Designing a minibinder for PEX4

The target is the ubiquitin-conjugating enzyme E2 PEX4 from Gibberella zeae. The site comprises a helix near its N-terminus and the neighboring loops.

Target sequence: MPPSSSNTAAASRSASKRLIKELETWSREQKEEKGIERLGPVNEGDLMEWEAVINGRGIGQGYDEGRWLVNISIPSTYPLAPPKMTFVTPIVHPNIALQNGEICLDLLKDAWTPAYSVLECVRAVRMLLGCPETDSPLNVDVAALLRSGDVLGTRKLVELWCQDSDSRYEGP

Starting binder, 86 residues: PSLEALEKELRITLELLQDLPDSDEEAYANLQLIFEQMVKKGYTAEQIQRALMKVAREEGFESFIRVLEKMGEDKELMEEFEALRQ

Computed backbone of the complex, before any changes:
């Protein structure tokens, strides 16, 4: 049985049914999600590529005025495998790579179980902004600044990036 | 790793797929990923195949049953899974 082409087509149908139910959940919960302004497929014809727009209101630590576009690539074996999430809008955070938006978060890898949803992953990513993990940073410079105790300097750096037109998502 | 724990985890995983596979292709894709994940947790490919077959038969997942039989007969595939085991 040749798995590559067959796997993609068959698994996408199963994943699509799960994702449609998750979109129904999002439509009901959207009004209460102040930090998540948009969540769903980029294009109507491809349920496997989503975007989220999140803001930093209420997080503190310099993030309050931030607004970010996050790309969400959903594997054909979803929900057996987690979504892959990356920041399109640059962000200064210890656990997010400045250059490519890679996110270091256990839920997106070793802690994933099929009981989680895309919405829960977006919530977890937003929560990460206020709860950095300094032991395994992807942004070593800001992690070092935070570990040195320069909380004010770190907050100011983050704040400046959140207000910069090149680092603040302004689309819909 | 306990065989009882393996069976329990497999039941929960299969229930969370939201829908039963309609085709052997979809079943193969799901089973291949399940094999890879459980082998990395230390279970042998043979243990996984037996546990998956037991659960699939109890739940009546016909596409899984057919595909699991073919996967178990593919010695090269089973050795590839086993090579991922720690």
């Amino acid at each position: 049985m040749p798995p590559s082409s067959s796997n993609t087509a068959a698994a996408s149908r199963s994943a699509s049914k799960r994702l449609i139910k998750e979109l129904e959940t999002w439509s009901r919960e959207q009004k209460e999600e102040k930090g998540i302004e948009r969540l769903g497929p980029v294009n109507e014809g491809d349920l496997m590529e989503w975007e989220a727009v999140i803001n930093g209101r209420g997080i503190g630590q310099g993030y309050d005025e931030g607004r970010w576009l996050v790309n969400i690539s959903i594997p054909s074996t979803y929900p057996l495998a987690p979504p892959k999430m990356t920041f399109v809008t640059p962000i200064v955070h210890p656990n997010i790579a400045l250059q490519n938006g890679e996110i270091c978060l256990d839920l997106l890898k070793d802690a994933w179980t099929p009981a989680y949803s895309v919405l829960e992953c977006v919530r977890a990513v937003r929560m990460l902004l206020g709860c950095p993990e300094t032991d395994s940073p992807l942004n070593v410079d800001v992690a070092a600044l935070l570990r040195s105790g320069d909380v004010l300097g770190t907050r100011k750096l983050v704040e400046l990036w959140c207000q910069d037109s090149d680092s603040r998502y302004e689309g819909p | 790793p306990s065989l009882e724990a393996l069976e329990k985890e497999l039941r929960i995983t299969l229930e969370l797929l939201q829908d039963l596979p309609d085709s052997d292709e979809e079943a193969y894709a799901n089973l291949q990923l399940i094999f890879e994940q459980m082998v990395k947790k230390g279970y042998t490919a043979e243990q996984i195949q037996r546990a998956l077959m037991k659960v699939a038969r109890e739940e009546g997942f016909e596409s899984f049953i057919r595909v699991l039989e073919k996967m178990g007969e593919d010695k090269e595939l089973m050795e590839e899974f086993e090579a991922l085991r720690q």

Every structure and every effect on binding described here is computed rather than measured. Each design changes the working design, the best binder so far, and is compared with it.

1. Q: The starting binder has no reliable placement on the target, so its contacts are unknown. What does Glu25→Arg/Glu26→Tyr, in its second helix, do? A: Predicted affinity is lower, and the start remains the working design. The placement is still uncertain, so contacts cannot explain the result.

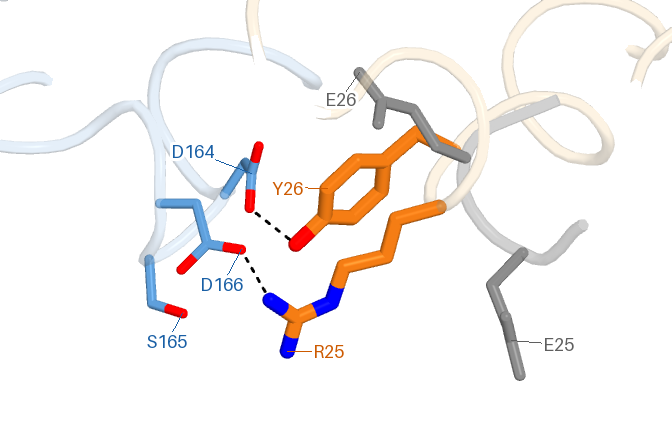
Glu25→Arg/Glu26→Tyr with the old binder overlaid on the new pose, showing old side chains in gray, new ones in orange and target Asp164, Ser165 and Asp166 in blue. The close-ups each come from a single predicted structure, whose polar contacts are dashed; the description keeps to bonds found in a majority of the models.

2. Q: Again with no known contacts, how does Leu16→Ile/Gln37→Asn, in helices 1 and 2, fare? A: It gives a predicted gain and becomes the working design. The binder now settles, with Ile16 against target Pro114 and Ala115 and Asn37 grazing target Leu80. Isoleucine may fit that nonpolar loop better than leucine, but either change could be responsible.

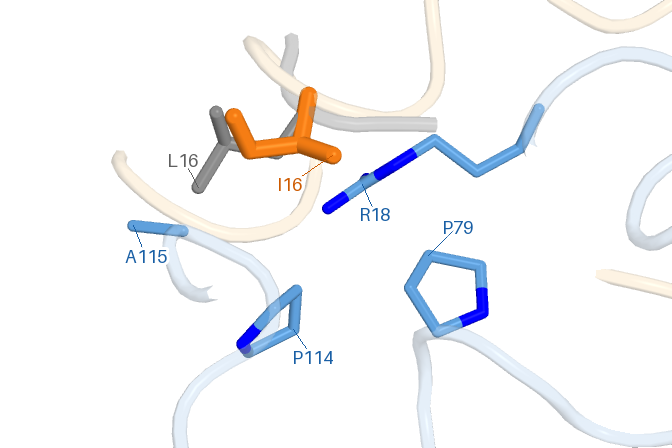
Leu16→Ile with target Arg18, Pro79, Pro114 and Ala115.

3. Q: Binder Glu25 forms a salt bridge with target Arg13, while Asn37 grazes target Leu80. What follows from Glu25→Trp/Asn37→Lys? A: The calculation disfavors it. The binder loses its defined placement, plausibly because tryptophan cannot replace the charge pairing and lysine adds positive charge near a basic helix.

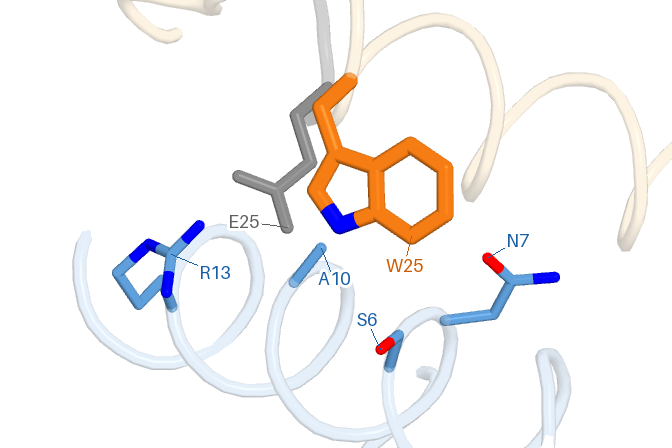
Glu25→Trp with target Ser6, Asn7, Ala10 and Arg13.

4. Q: Leu20, in binder helix 1, rests on target Lys17 and Arg18, with a backbone hydrogen bond to Lys17. Binder Asn37 still skims target Leu80. What about Leu20→Asp/Asn37→Tyr? A: This is a predicted loss. No dependable pose emerges. Aspartate probably cannot cover the nonpolar stems of those basic side chains, though the bulky tyrosine may also matter.

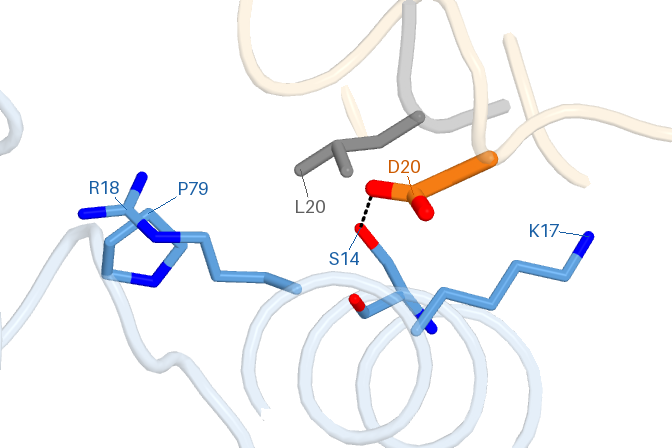
Leu20→Asp with target Ser14, Lys17, Arg18 and Pro79.

5. Q: Binder Glu26 touches target Ala10 and pairs with target Arg13 and Lys17, whereas Asn37 only brushes target Leu80. How does Glu26→Lys/Asn37→Ile compare? A: Predicted affinity is much lower. The pose becomes uncertain, and a likely cause is that lysine turns attraction to the basic helix into repulsion.

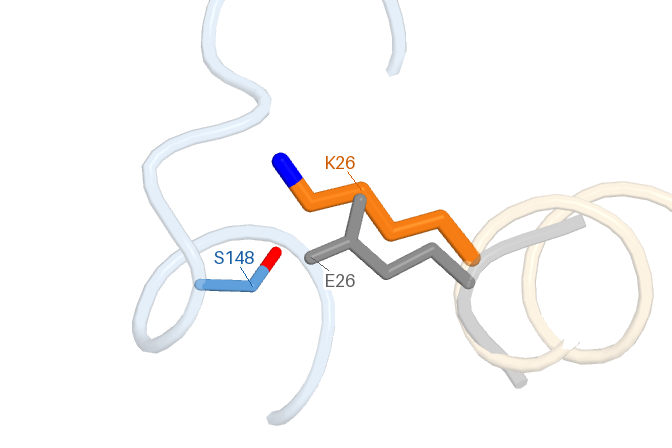
Glu26→Lys with target Ser148, the old binder overlaid on the new pose.

6. Q: Glu26→Ile/Ala45→Val replaces the same salt-bridging glutamate and a helix 3 alanine with no lasting target contact. What happens? A: The result is a large predicted loss. The binder again lacks a reliable placement, suggesting that removing this negative charge is costly even without reversing it, although Val45 could contribute.

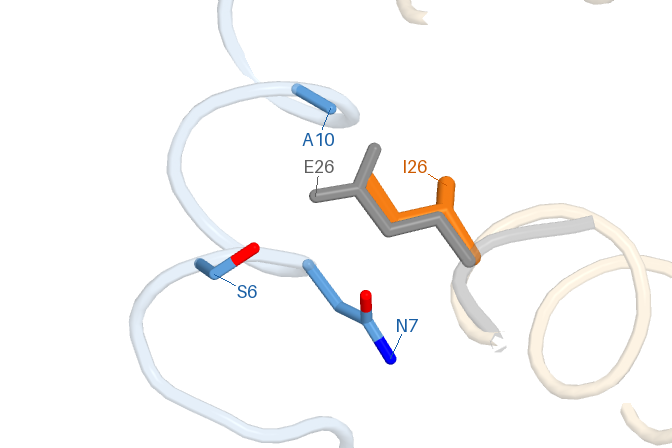
Glu26→Ile with target Ser6, Asn7 and Ala10, the old binder overlaid on the new pose.

7. Q: In binder helix 2, Leu33 lies against target Thr77 and Leu80, and Asn37 just reaches the latter. What does Leu33→Thr/Asn37→Gln do? A: It brings a large predicted gain, and both changes are kept. Thr33 holds the same partners, while Gln37, the starting residue restored, hydrogen bonds to the backbone of target Leu80. Binder Leu20 gains target Pro79, though binder Glu26 loses its bridge to target Lys17. Glutamine's longer reach and threonine's smaller size may together improve the fit.

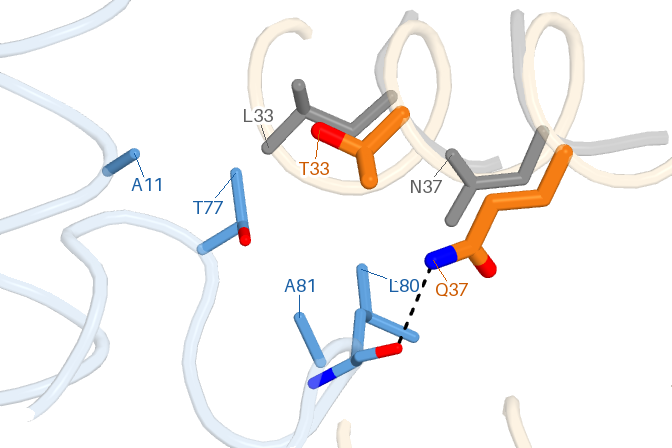
Leu33→Thr/Asn37→Gln with target Ala11, Thr77, Leu80 and Ala81.

8. Q: Binder Ile16 meets target Pro114 and Ala115, and Ala29, in binder helix 2, meets target Ala10 and Ala11. How does Ile16→Trp/Ala29→Thr fare? A: It is strongly disfavored by the calculation. Trp16 keeps both partners, but Thr29 retains only Ala11, and binder Gln32 loses a hydrogen bond to target Asn7. Extra bulk at either position may push the surfaces out of register.

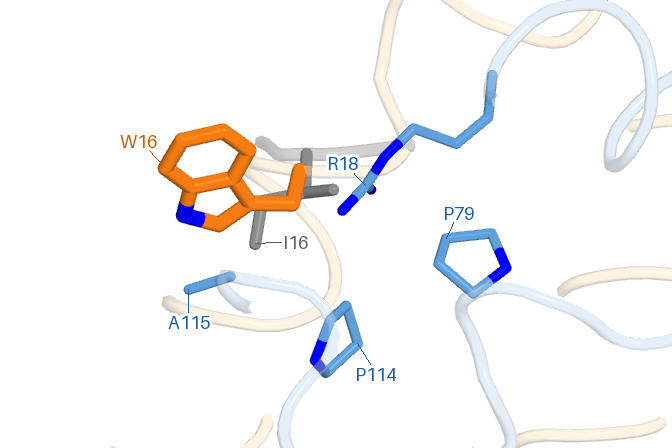
Ile16→Trp with target Arg18, Pro79, Pro114 and Ala115.

9. Q: Binder Glu25 contacts target Ala10 and bridges to target Arg13, while Val67, in binder helix 4, brushes target Met1. What comes of Glu25→Thr/Val67→Ile? A: Predicted affinity is far lower. Thr25 only skims target Ser6 and Ala10, and Ile67 has no stable partner. The missing salt bridge is the likeliest explanation.

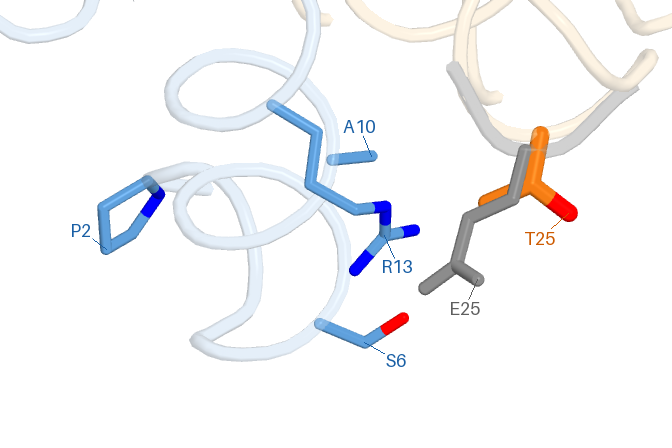
Glu25→Thr with target Pro2, Ser6, Ala10 and Arg13.

10. Q: Binder Glu26 touches target Ala10 and pairs with target Arg13, and its helix neighbor Tyr28 rests on target Met1. What about Glu26→Ile/Tyr28→Met? A: A large predicted loss follows. Ile26 makes only glancing contact with target Ala10 and Ser14, as Met28 does with target Asn7. Binder Asp22 also loses its bridge to target Lys17. Weaker charge pairing probably contributes, as may the lost aromatic packing.

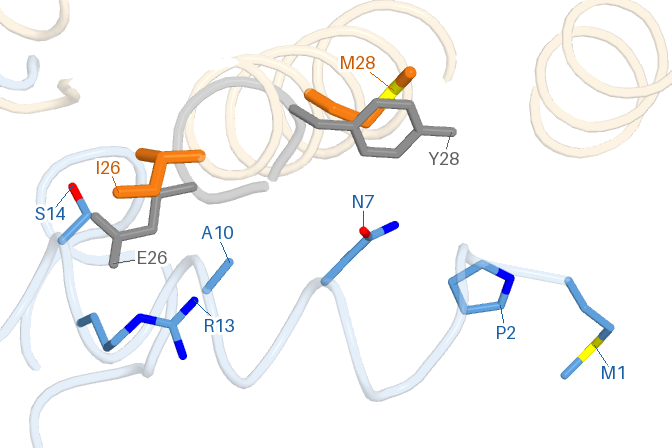
Glu26→Ile/Tyr28→Met with target Met1, Asn7, Ala10, Arg13 and Ser14.

11. Q: Binder Leu20 covers target Lys17, Arg18 and Pro79, and binder Ala29 faces target Ala10 and Ala11. How does Leu20→Asp/Ala29→Tyr compare? A: The calculation strongly disfavors it. Asp20 bridges to target Lys17, while Tyr29 contacts target Asn7, Ala11 and Thr77 and hydrogen bonds to target Ser76. However, binder Asp22 loses its own bridge to that lysine. The new contacts apparently cannot offset this and the loss of leucine's packing.

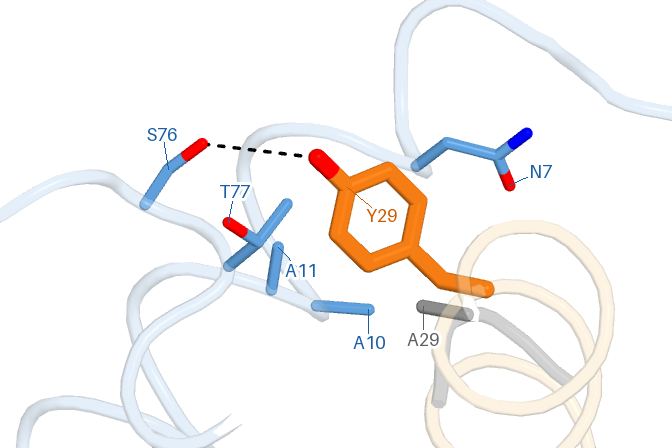
Ala29→Tyr with target Asn7, Ala10, Ala11, Ser76 and Thr77.

12. Q: Binder Ile16 sits on target Pro114 and Ala115, and Pro21, in a binder loop, grazes target Ser14. What does Ile16→Ala/Pro21→Val do? A: Predicted affinity is higher, making this the working design. Ala16 keeps Pro114, and Val21 still grazes Ser14. Binder Thr13 now reaches target Pro114, and binder Leu20 reaches target Lys21. A smaller side chain or a freer loop may let helix 1 seat better.

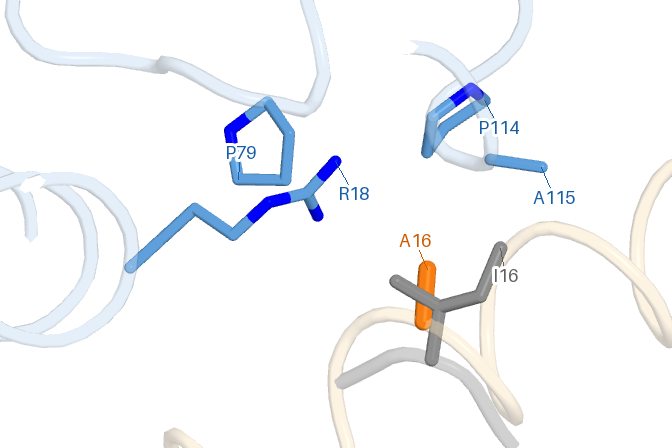
Ile16→Ala with target Arg18, Pro79, Pro114 and Ala115.

13. Q: Binder Thr13 contacts target Pro114, and binder Thr33 contacts target Thr77 and Leu80. What follows from Thr13→Val/Thr33→Ile? A: Predicted affinity is about the same, so the working design stays. Both positions keep their partners, and binder Phe81 and Leu84 pick up target Met1. The threonine hydroxyls seem dispensable for this packing.

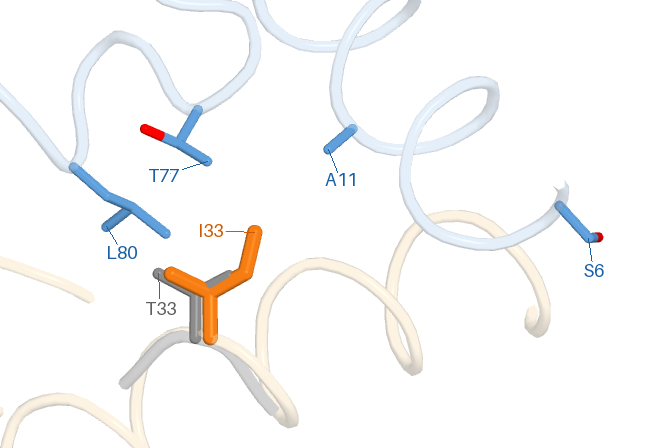
Thr33→Ile with target Ser6, Ala11, Thr77 and Leu80.

14. Q: Binder Leu20 lies across target Lys17, Arg18, Lys21 and Pro79, with a backbone hydrogen bond to Lys17, and binder Val21 brushes target Ser14. How does Leu20→Phe/Val21→Phe fare? A: The calculation is essentially neutral, and the changes are not kept. Phe20 retains the basic partners, loses Pro79 and moves its backbone bond to Ser14, while Phe21 hardly engages the target. An aromatic ring can apparently do leucine's job.

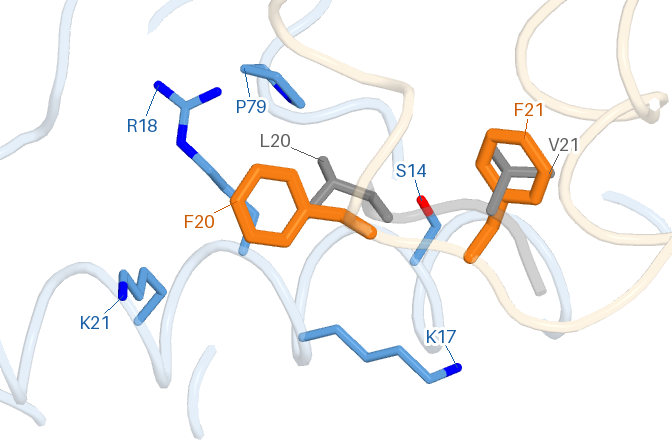
Leu20→Phe/Val21→Phe with target Ser14, Lys17, Arg18, Lys21 and Pro79.

Design 12 is the best overall, a large predicted gain over the start, from which it differs by Leu16→Ala/Pro21→Val/Leu33→Thr.

Final sequence: PSLEALEKELRITLEALQDLVDSDEEAYANLQTIFEQMVKKGYTAEQIQRALMKVAREEGFESFIRVLEKMGEDKELMEEFEALRQ

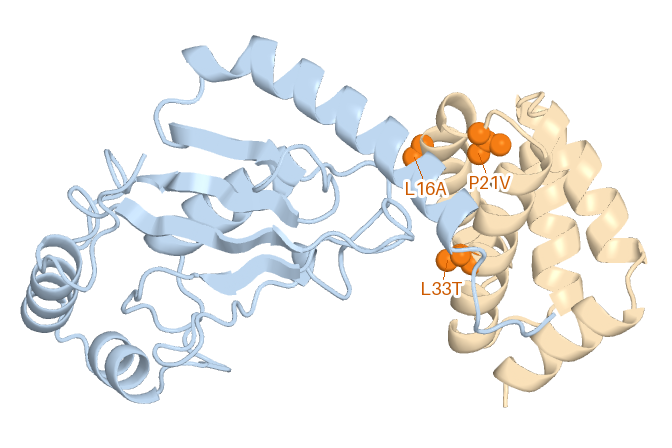
The final complex, with the target pale blue, the binder pale orange and side chains that differ from the start as orange spheres.

The predictions favor an acidic binder surface opposite the target's basic helix: Glu25 and Glu26 pair with target Arg13, and Asp22 and Glu26 with target Lys17. They also favor a sizable nonpolar side chain at binder position 20, leucine or phenylalanine, across target Lys17, Arg18 and Lys21. Binder Leu17, Asn30, Thr33 and Ile34 gather around target Leu80, and binder Gln37 is long enough to hydrogen bond to its backbone. Alanine suits binder positions 16 and 29, while 13 and 33 accept threonine or a similarly branched nonpolar residue.

Designs that remove the acid at 25 or 26, put aspartate at 20, place tryptophan at 16 or enlarge 29 are disfavored by the calculation. Because the changes come in pairs, these single-position preferences remain inferences.